# Mutations in a minibinder against ribonuclease VapC

## The starting design

The starting design is a 71-residue minibinder that sits against a mostly helical face of ribonuclease VapC from Actinomycetes. All structures and binding outcomes described here are computed, not measured.

Target sequence: MKVSAPRVYFDTSVFVAIMLGPEAADHEAALTAVSAAQQGHTTGVASALVVAEVVGAPALRAPQGVPQAEALRRVQKAIEYFQRADLLYVEAGRQEGVRAAEIARDFNMKGADALHVALAEAARCATLFSLDNDHLKIGESIPGLHIQRPSGHAQVGIDLGDE

Starting binder sequence: NLVKIVADFLKKKYPGADVRVELDEKGKVPKYILEENGKEVEIKLDEFIMETMKDKESLFRFVEMLVKQAQ

Co-folded model of the target and the binder:
């Protein structure tokens, strides 16, 4: 096997954009990126941190103008979605924590944000999709990892040299 | 029932195709299978994702995009 579907790490912000609905910036782009993984065009990667952060996000748990019972139903649906979603989960250990600290130092970001980057790197993802500007400023500065806003298929496959 | 709505849309959009719905390998996520002239195209679309769409028209455009990409 010389070629497998490229690995793509989905940051928490991607799933939050999907779950907030069409009013969220990049909602459609986030849907497209996650769906490409669901179809098998990419290998979708996440972590326990992503699941916890999505479910714990105030925008989902306590949204303005939404009754508490409805907010809880949304949270429960999100939990169930992650239980069935076709994602590879990368684990975080001490080594990833140390790498996250280096990234946080070098790119001036919060530890949890840097941990997502370290986990994408540890999982050998070609792409980290994020809507967080602290992630996006890294761009291509980490070898082998392209950090960008969600889009359809990552640019993988035949390289013609004019990207 | 979003699954039926999508299946009905696919039958209208691709009238020469035999459209059926099955569950994925985990028994959890619907697969929409279109068969025409011995060729099969399939797409997977989680109902939770469908519920995040603005309206039926947006859902149908998204579904059509998935079919075209699978061809």
């Amino acid at each position: 096997m010389k070629v497998s579907a490229p690995r793509v790490y989905f940051d928490t912000s991607v799933f939050v954009a999907i779950m907030l609905g069409p009013e969220a910036a990049d909602h459609e782009a986030a849907l497209t990126a996650v769906s490409a993984a669901q179809q098998g065009h990419t290998t979708g990667v996440a972590s326990a941190l992503v699941v916890a952060e999505v479910v714990g996000a105030p925008a989902l748990r306590a949204p303005q103008g939404v009754p508490q019972a409805e907010a809880l139903r949304r949270v429960q649906k999100a939990i169930e979605y992650f239980q069935r979603a076709d994602l590879l989960y990368v684990e975080a250990g001490r080594q990833e924590g140390v790498r996250a600290a280096e990234i946080a130092r070098d790119f001036n970001m919060k530890g949890a944000d840097a941990l997502h980057v370290a986990l994408a790197e540890a999982a050998r993802c070609a792409t980290l999709f994020s809507l967080d500007n602290d992630h996006l400023k890294i761009g291509e500065s980490i070898p082998g990892l392209h950090i960008q806003r969600p889009s359809g298929h990552a640019q993988v496959g035949i390289d013609l040299g004019d990207e | 029932n979003l699954v039926k709505i999508v299946a009905d849309f696919l039958k209208k959009k691709y009238p020469g195709a035999d459209v059926r719905v099955e569950l994925d390998e985990k028994g959890k996520v619907p697969k929409y299978i279109l068969e025409e002239n011995g060729k099969e195209v399939e797409i997977k679309l989680d109902e939770f994702i469908m519920e995040t769409m603005k309206d039926k028209e947006s859902l149908f455009r998204f579904v059509e995009m998935l079919v075209k990409q699978a061809q």

The binder's second helix supplies much of the interface. Its F48, I49 and T52 cover a patch that includes target I18, M19, L31 and Y81, while E51 pairs with target K77. Just before this helix, D46 forms a salt bridge with target R84. On the third strand, K44 meets target Q38 and Q39, and on the third helix, F62 rests against target L31 and S35.

## Trial 1: D46->N

Binder D46 lies in a loop against target Y81 and R84, pairing with the arginine. Its mutation to asparagine scores far below the starting design. N46 still touches Y81 but loses R84. Because the two side chains are similar in size, the missing negative charge is the likely cause.

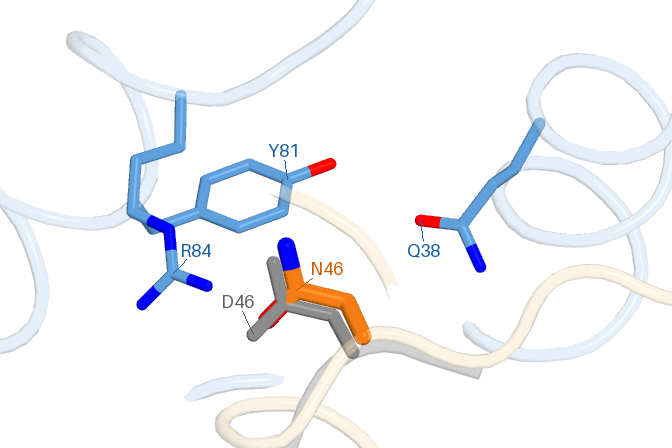
D46->N near target Q38, Y81 and R84, with the old side chain in gray, the new one in orange and target residues in blue. Throughout, dashed lines are the polar contacts of just the one model drawn; the text follows the consensus of the predictions, so the two can differ.

## Trial 2: F62->I

Isoleucine replaces the third-helix ring that covers target L31 and S35. The result is a large predicted loss. I62 touches target E28 and L31 but not S35, and binder T52 loses its backbone hydrogen bond to target H27. A short, branched side chain probably cannot span this surface.

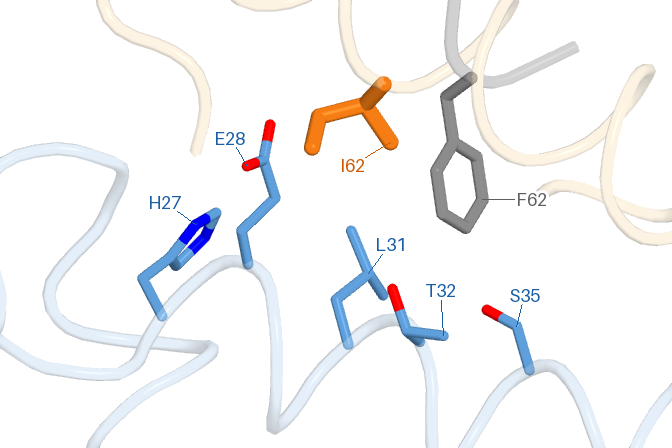
F62->I beside target E28, L31 and S35.

## Trial 3: K26->R

Binder K26, in a loop, only grazes target R84, A85 and D86. Arginine here is predicted to improve binding, and this design becomes the running best. R26 hydrogen-bonds to the backbone of R84 and A85 and lies against D86, while binder K28 gains a hydrogen bond to the backbone of target Q83. The broad guanidinium group plausibly reaches carbonyls that lysine misses.

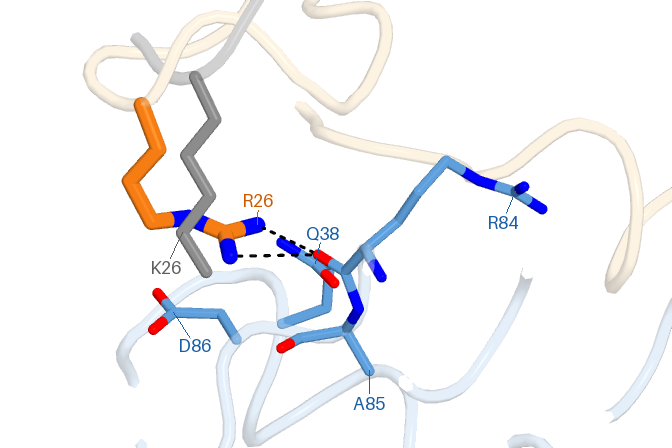
K26->R with target R84, A85 and D86.

## Trial 4: K28->I, F48->I and K54->A

In the binder's loops, K28 touches target Q83 and R84, and K54 touches target P22. F48, on the second helix, contacts target M19, K77, A78 and Y81. With all three mutated, the design scores below the running best.

I28 loses the Q83 hydrogen bond, I48 settles against target E80 and Y81, and A54 keeps P22. Binder R26 also loses its bond to target A85. Weaker loop anchoring may be responsible, but no mutation is isolated.

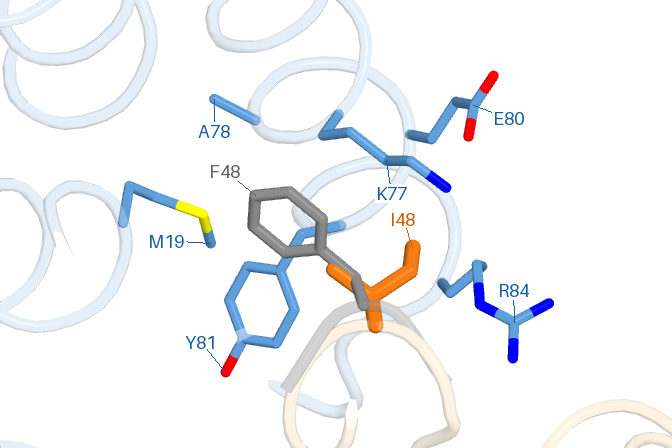
F48->I among target M19, K77, A78, E80 and Y81.

## Trial 5: F48->I, I49->L and L66->I

Binder F48, lying between target M19, K77, A78 and Y81, again becomes isoleucine. Alongside it change I49, which touches target L31 and Y81, and third-helix L66, which touches target Q39. The combination brings a predicted gain, and all three mutations join R26 in the running best.

I48 contacts target K77, E80, Y81 and R84, while L49 and I66 keep their predecessors' partners. Binder D46 adds a backbone hydrogen bond to target Q38, and binder M50 and T52 gain packing with target L31 and H27, respectively. The helix seems to seat more closely, though the credit belongs to the set.

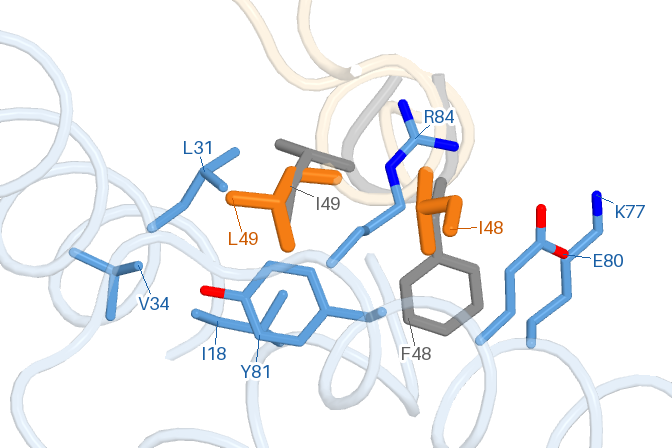
F48->I and I49->L facing target L31, K77, E80, Y81 and R84.

## Trial 6: R61->K

Binder R61, on the third helix, has no lasting contact with the target. Lysine leaves predicted binding about the same and is not kept. K61 also stays free of the target, so an exchange that preserves charge probably disturbs little.

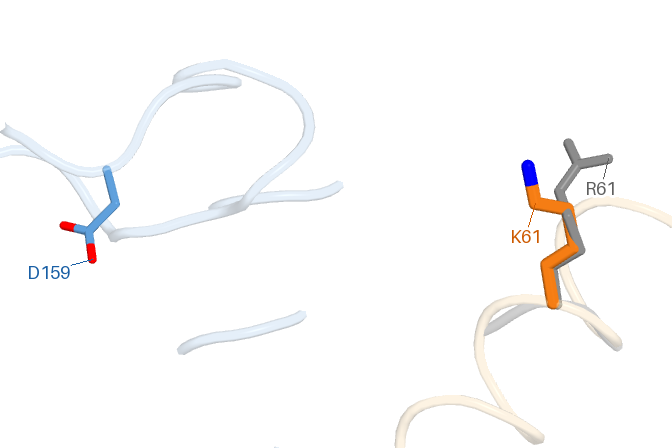
R61->K, shown with target D159.

## Trial 7: M53->R

Arginine replaces a loop methionine that leans on target L31. The variant scores level with the running best, which stays in place. R53 retains L31 and adds a salt bridge to target E28. The cost of drawing both charges away from water may cancel the benefit of pairing them.

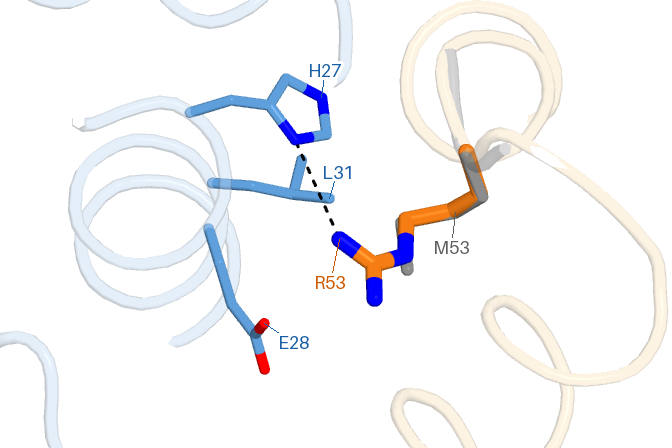
M53->R near target H27, E28 and L31.

## Trial 8: I43->H

Binder I43, on the third strand, makes only glancing contact with target Q39. Histidine is predicted to impair binding severely. H43 is just as peripheral, and binder K44 and E47 even gain salt bridges to target D86 and R84. The contacts do not explain the loss; the binder's own fold may need a hydrophobic residue here.

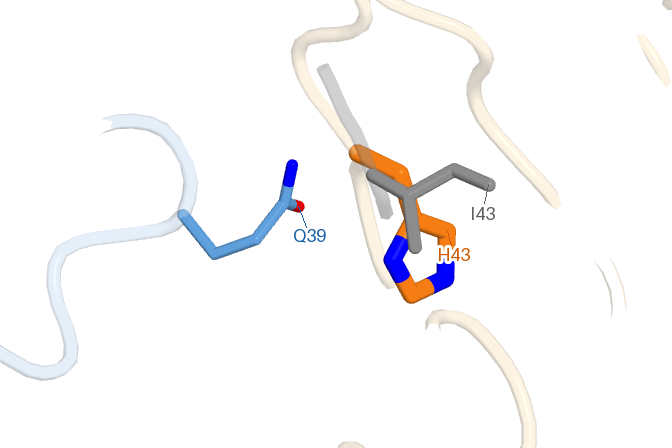
I43->H next to target Q39.

## Trial 9: I5->V, L49->F and T52->S

Binder I5, on the first helix, has no regular target partner. On the second helix, L49 touches target L31 and Y81, and T52 touches target I18 and H27. The triple mutant is predicted to bind more weakly than the running best.

V5 remains out of contact, F49 extends to target V34, S35 and Q38, and S52 keeps only the H27 hydrogen bond. Binder I48 shifts from target E80 and R84 toward M19. The larger ring may displace the helix, or the loss of threonine's methyl group may loosen it.

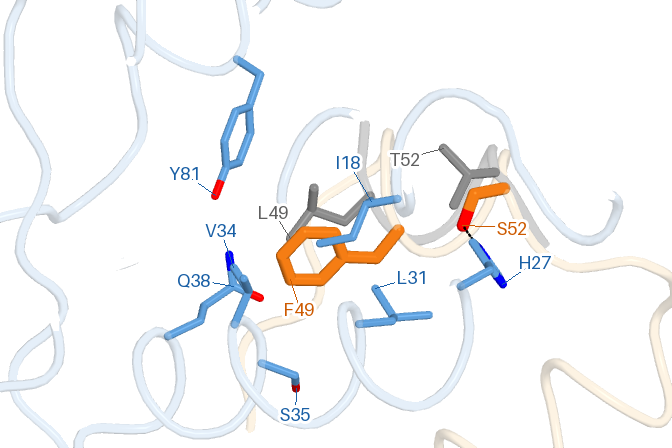
L49->F and T52->S against target I18, H27, L31, V34 and Y81.

## Trial 10: I48->F, K54->F and M65->S

Before mutation, binder I48 contacts target K77, E80, Y81 and R84, K54 meets target P22, and third-helix M65 meets target T32. Together the changes cause a large predicted loss.

F48 returns toward target M19 and A78, F54 covers target G21 and P22, and S65 lets go of T32. Binder M50 and T52 lose their contacts with target L31 and H27. This suggests that the closer seating from trial 5 is undone, without showing which mutation is responsible.

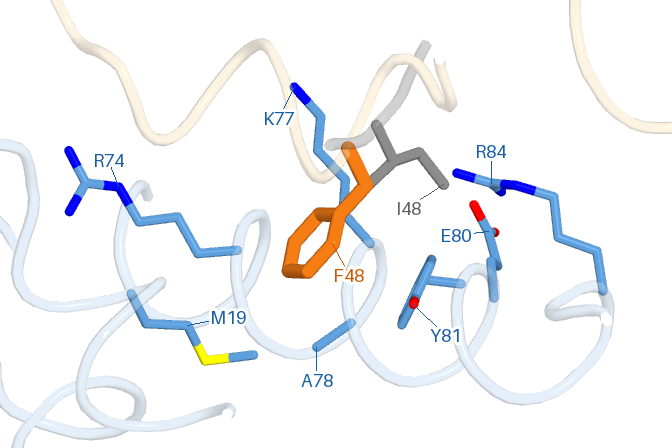
I48->F with target M19, K77, A78, E80, Y81 and R84.

## Trial 11: R26->K, I48->F and I66->L

Three binder positions revert to their starting residues: R26, which holds target R84, A85 and D86; I48, beside target K77, E80, Y81 and R84; and I66, against target Q39. This design scores below the running best. K26 only skims the target, F48 gives up E80 and R84, and L66 keeps Q39. The lost arginine hydrogen bonds probably contribute, in keeping with trial 3.

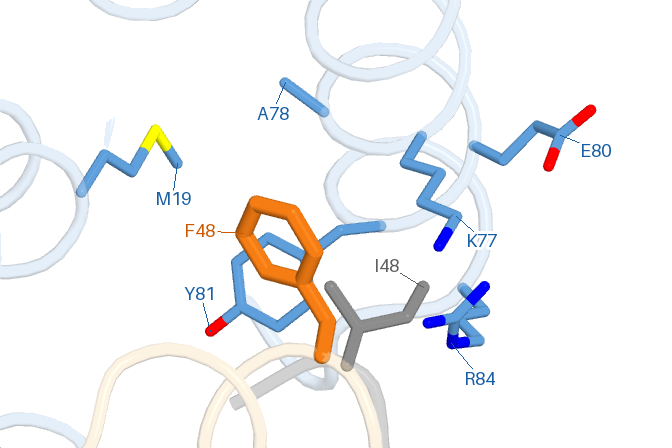
I48->F beside target M19, K77, E80 and Y81.

## Trial 12: K44->T, F62->M and I66->N

Binder K44 meets target Q38 and Q39, F62 now spans target L31, T32 and S35, and I66 touches Q39. Mutating all three is predicted to impair binding greatly. T44 and N66 keep their partners, but M62 misses S35, and binder R26 loses packing with target D86. Removal of the ring is a plausible cause, although polar asparagine may also suit the third helix poorly.

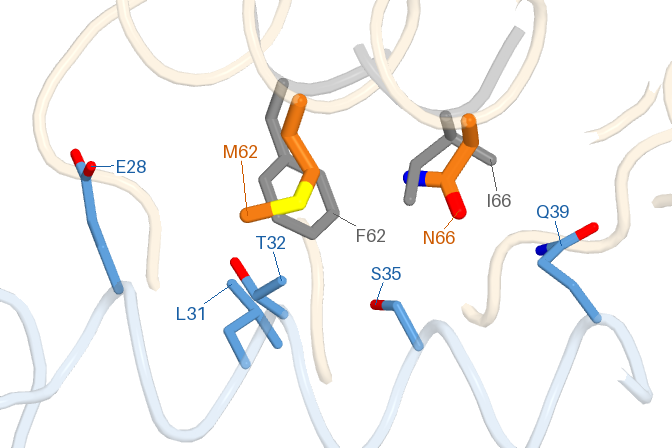
F62->M and I66->N along target L31, T32, S35 and Q39.

## Trial 13: F62->L

Leucine takes the place of the ring lying across target L31, T32 and S35. Predicted binding is weaker than for the running best. L62 retains only L31, and binder E51 loses its salt bridge to target K77. As with isoleucine, hydrophobicity alone appears insufficient without the breadth of phenylalanine.

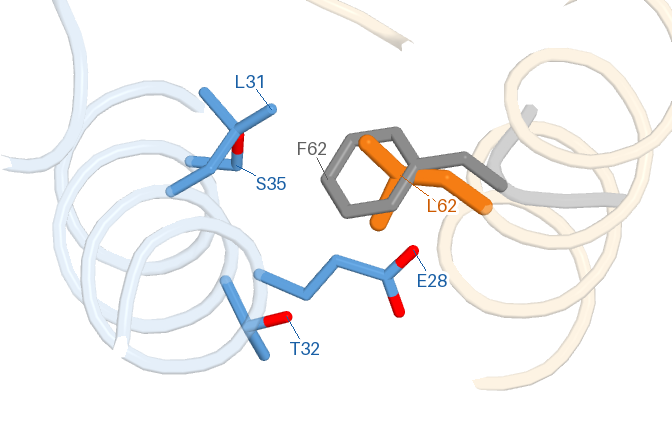
F62->L opposite target E28, L31, T32 and S35.

## Trial 14: L45->E

Binder L45, on the third strand, brushes target Q38. With glutamate here, the design scores far below the running best. Its placement on the target is too uncertain for contacts to be read. A charge in place of leucine may disrupt the hydrophobic packing that supports the binding face.

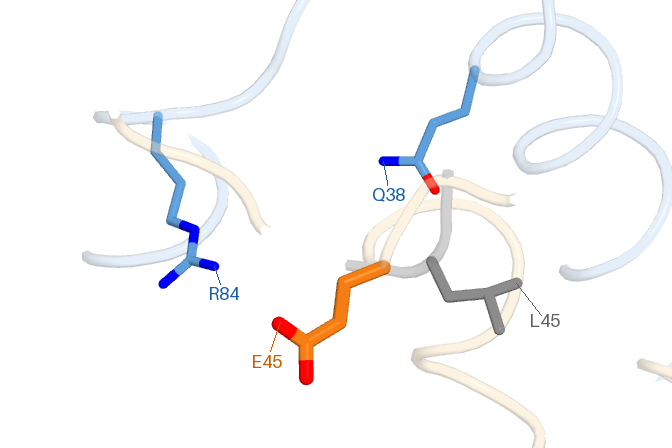
L45->E near target Q38 and R84, with the variant laid onto the earlier design's pose.

## Trial 15: K44->F

Binder K44 rests on target Q38 and makes a backbone hydrogen bond to target Q39. Phenylalanine produces no clear predicted change and is not carried forward. F44 keeps both interactions and adds packing against Q39. The backbone bond also survives with threonine in trial 12, suggesting that it depends little on the side chain.

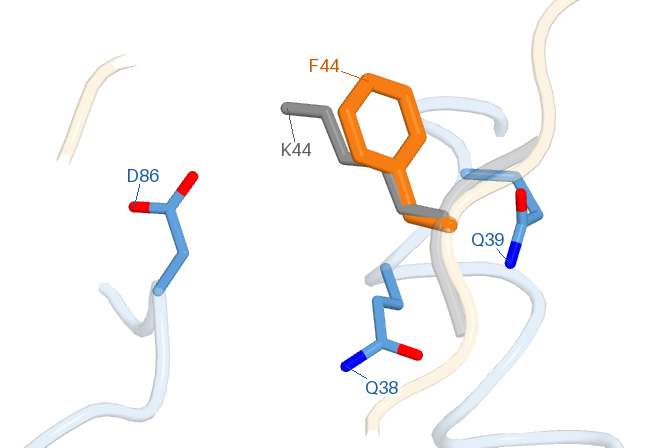
K44->F with target Q38, Q39 and D86.

## Trial 16: V29->T

Threonine replaces a loop valine in marginal contact with target Q38. The variant scores about the same as the running best, which is retained. T29 is equally marginal, and binder I48 picks up target M19. The similar shapes of valine and threonine probably account for the tolerance.

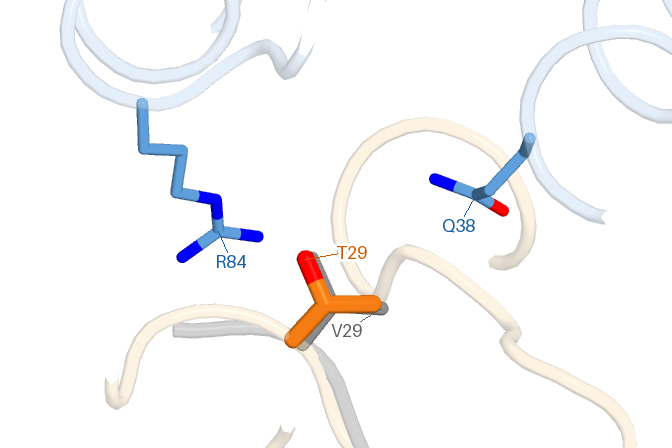
V29->T near target Q38 and R84.

## Trial 17: E25->K, F62->L and Q69->T

Binder E25 sits in a loop with no persistent target contact. On the third helix, F62 covers target L31, T32 and S35, and Q69 just reaches target H41. The three mutations give a predicted loss.

K25 stays unengaged and T69 settles against H41, but L62 again holds only L31. Binder R26 also loses its hydrogen bond to target R84. Since F62->L scores below the running best on its own, it is a likely contributor.

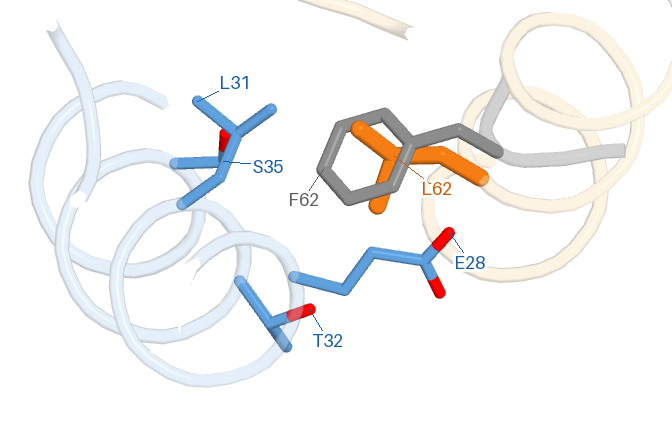
F62->L beside target L31, T32 and S35.

## Trial 18: R26->P, D46->G and Q69->M

Binder R26 engages target R84, A85 and D86, D46 engages target Q38, Y81 and R84, and Q69 lightly touches target H41. The mutant scores far below the running best and cannot be placed reliably on the target. Proline lacks arginine's hydrogen-bond donors and glycine lacks aspartate's charge, so both anchors around R84 are probably lost, though their effects cannot be separated.

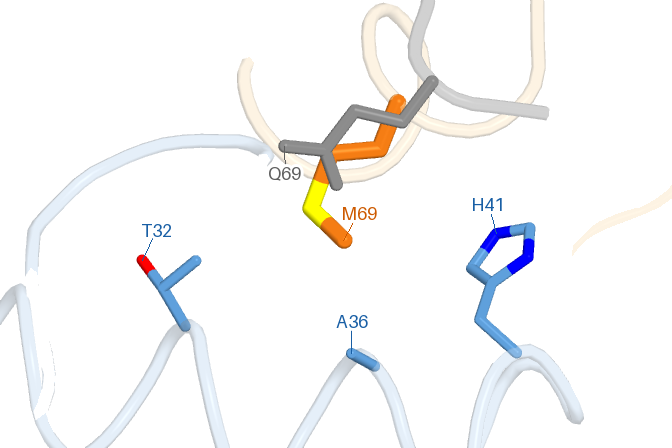
Q69->M with target T32, A36 and H41.

## The final design

The overall best is the design from trial 5, carrying K26->R, F48->I, I49->L and L66->I. It scores far above the starting design, and its interface is predicted with confidence.

Final binder sequence: NLVKIVADFLKKKYPGADVRVELDERGKVPKYILEENGKEVEIKLDEILMETMKDKESLFRFVEMIVKQAQ

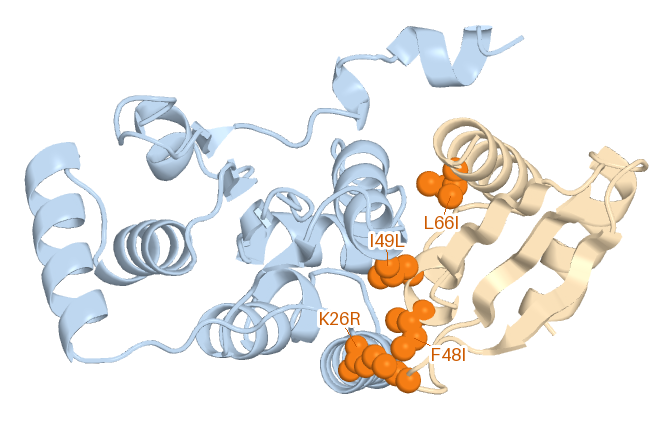
The whole final complex, with the target in pale blue, the binder in pale orange and the side chains that differ from the start as orange spheres.

## What this target wants from a binder

The predictions favor a hydrophobic center with polar anchors around target R84. Binder position 46 does better with aspartate, which pairs with R84, than with its neutral counterpart. Position 26 favors arginine, which bonds to the backbone of target R84 and A85 and pairs with D86.

In the center, phenylalanine at binder position 62 covers target L31, T32 and S35, and every design that replaces it scores lower. Aliphatic I48 and L49 around target Y81, with I66 against target Q39, are favored as a group. Binder T52 at target I18 and H27, M65 at target T32 and E51 at target K77 extend the interface, although none is tested alone.

The predictions argue against neutralizing binder D46, removing the ring at 62, or placing histidine at 43 or glutamate at 45, where hydrophobic residues seem to matter despite scant target contact. The single mutations at 29, 44, 53 and 61 are tolerated without benefit, so an added contact or salt bridge does not by itself bring a predicted gain.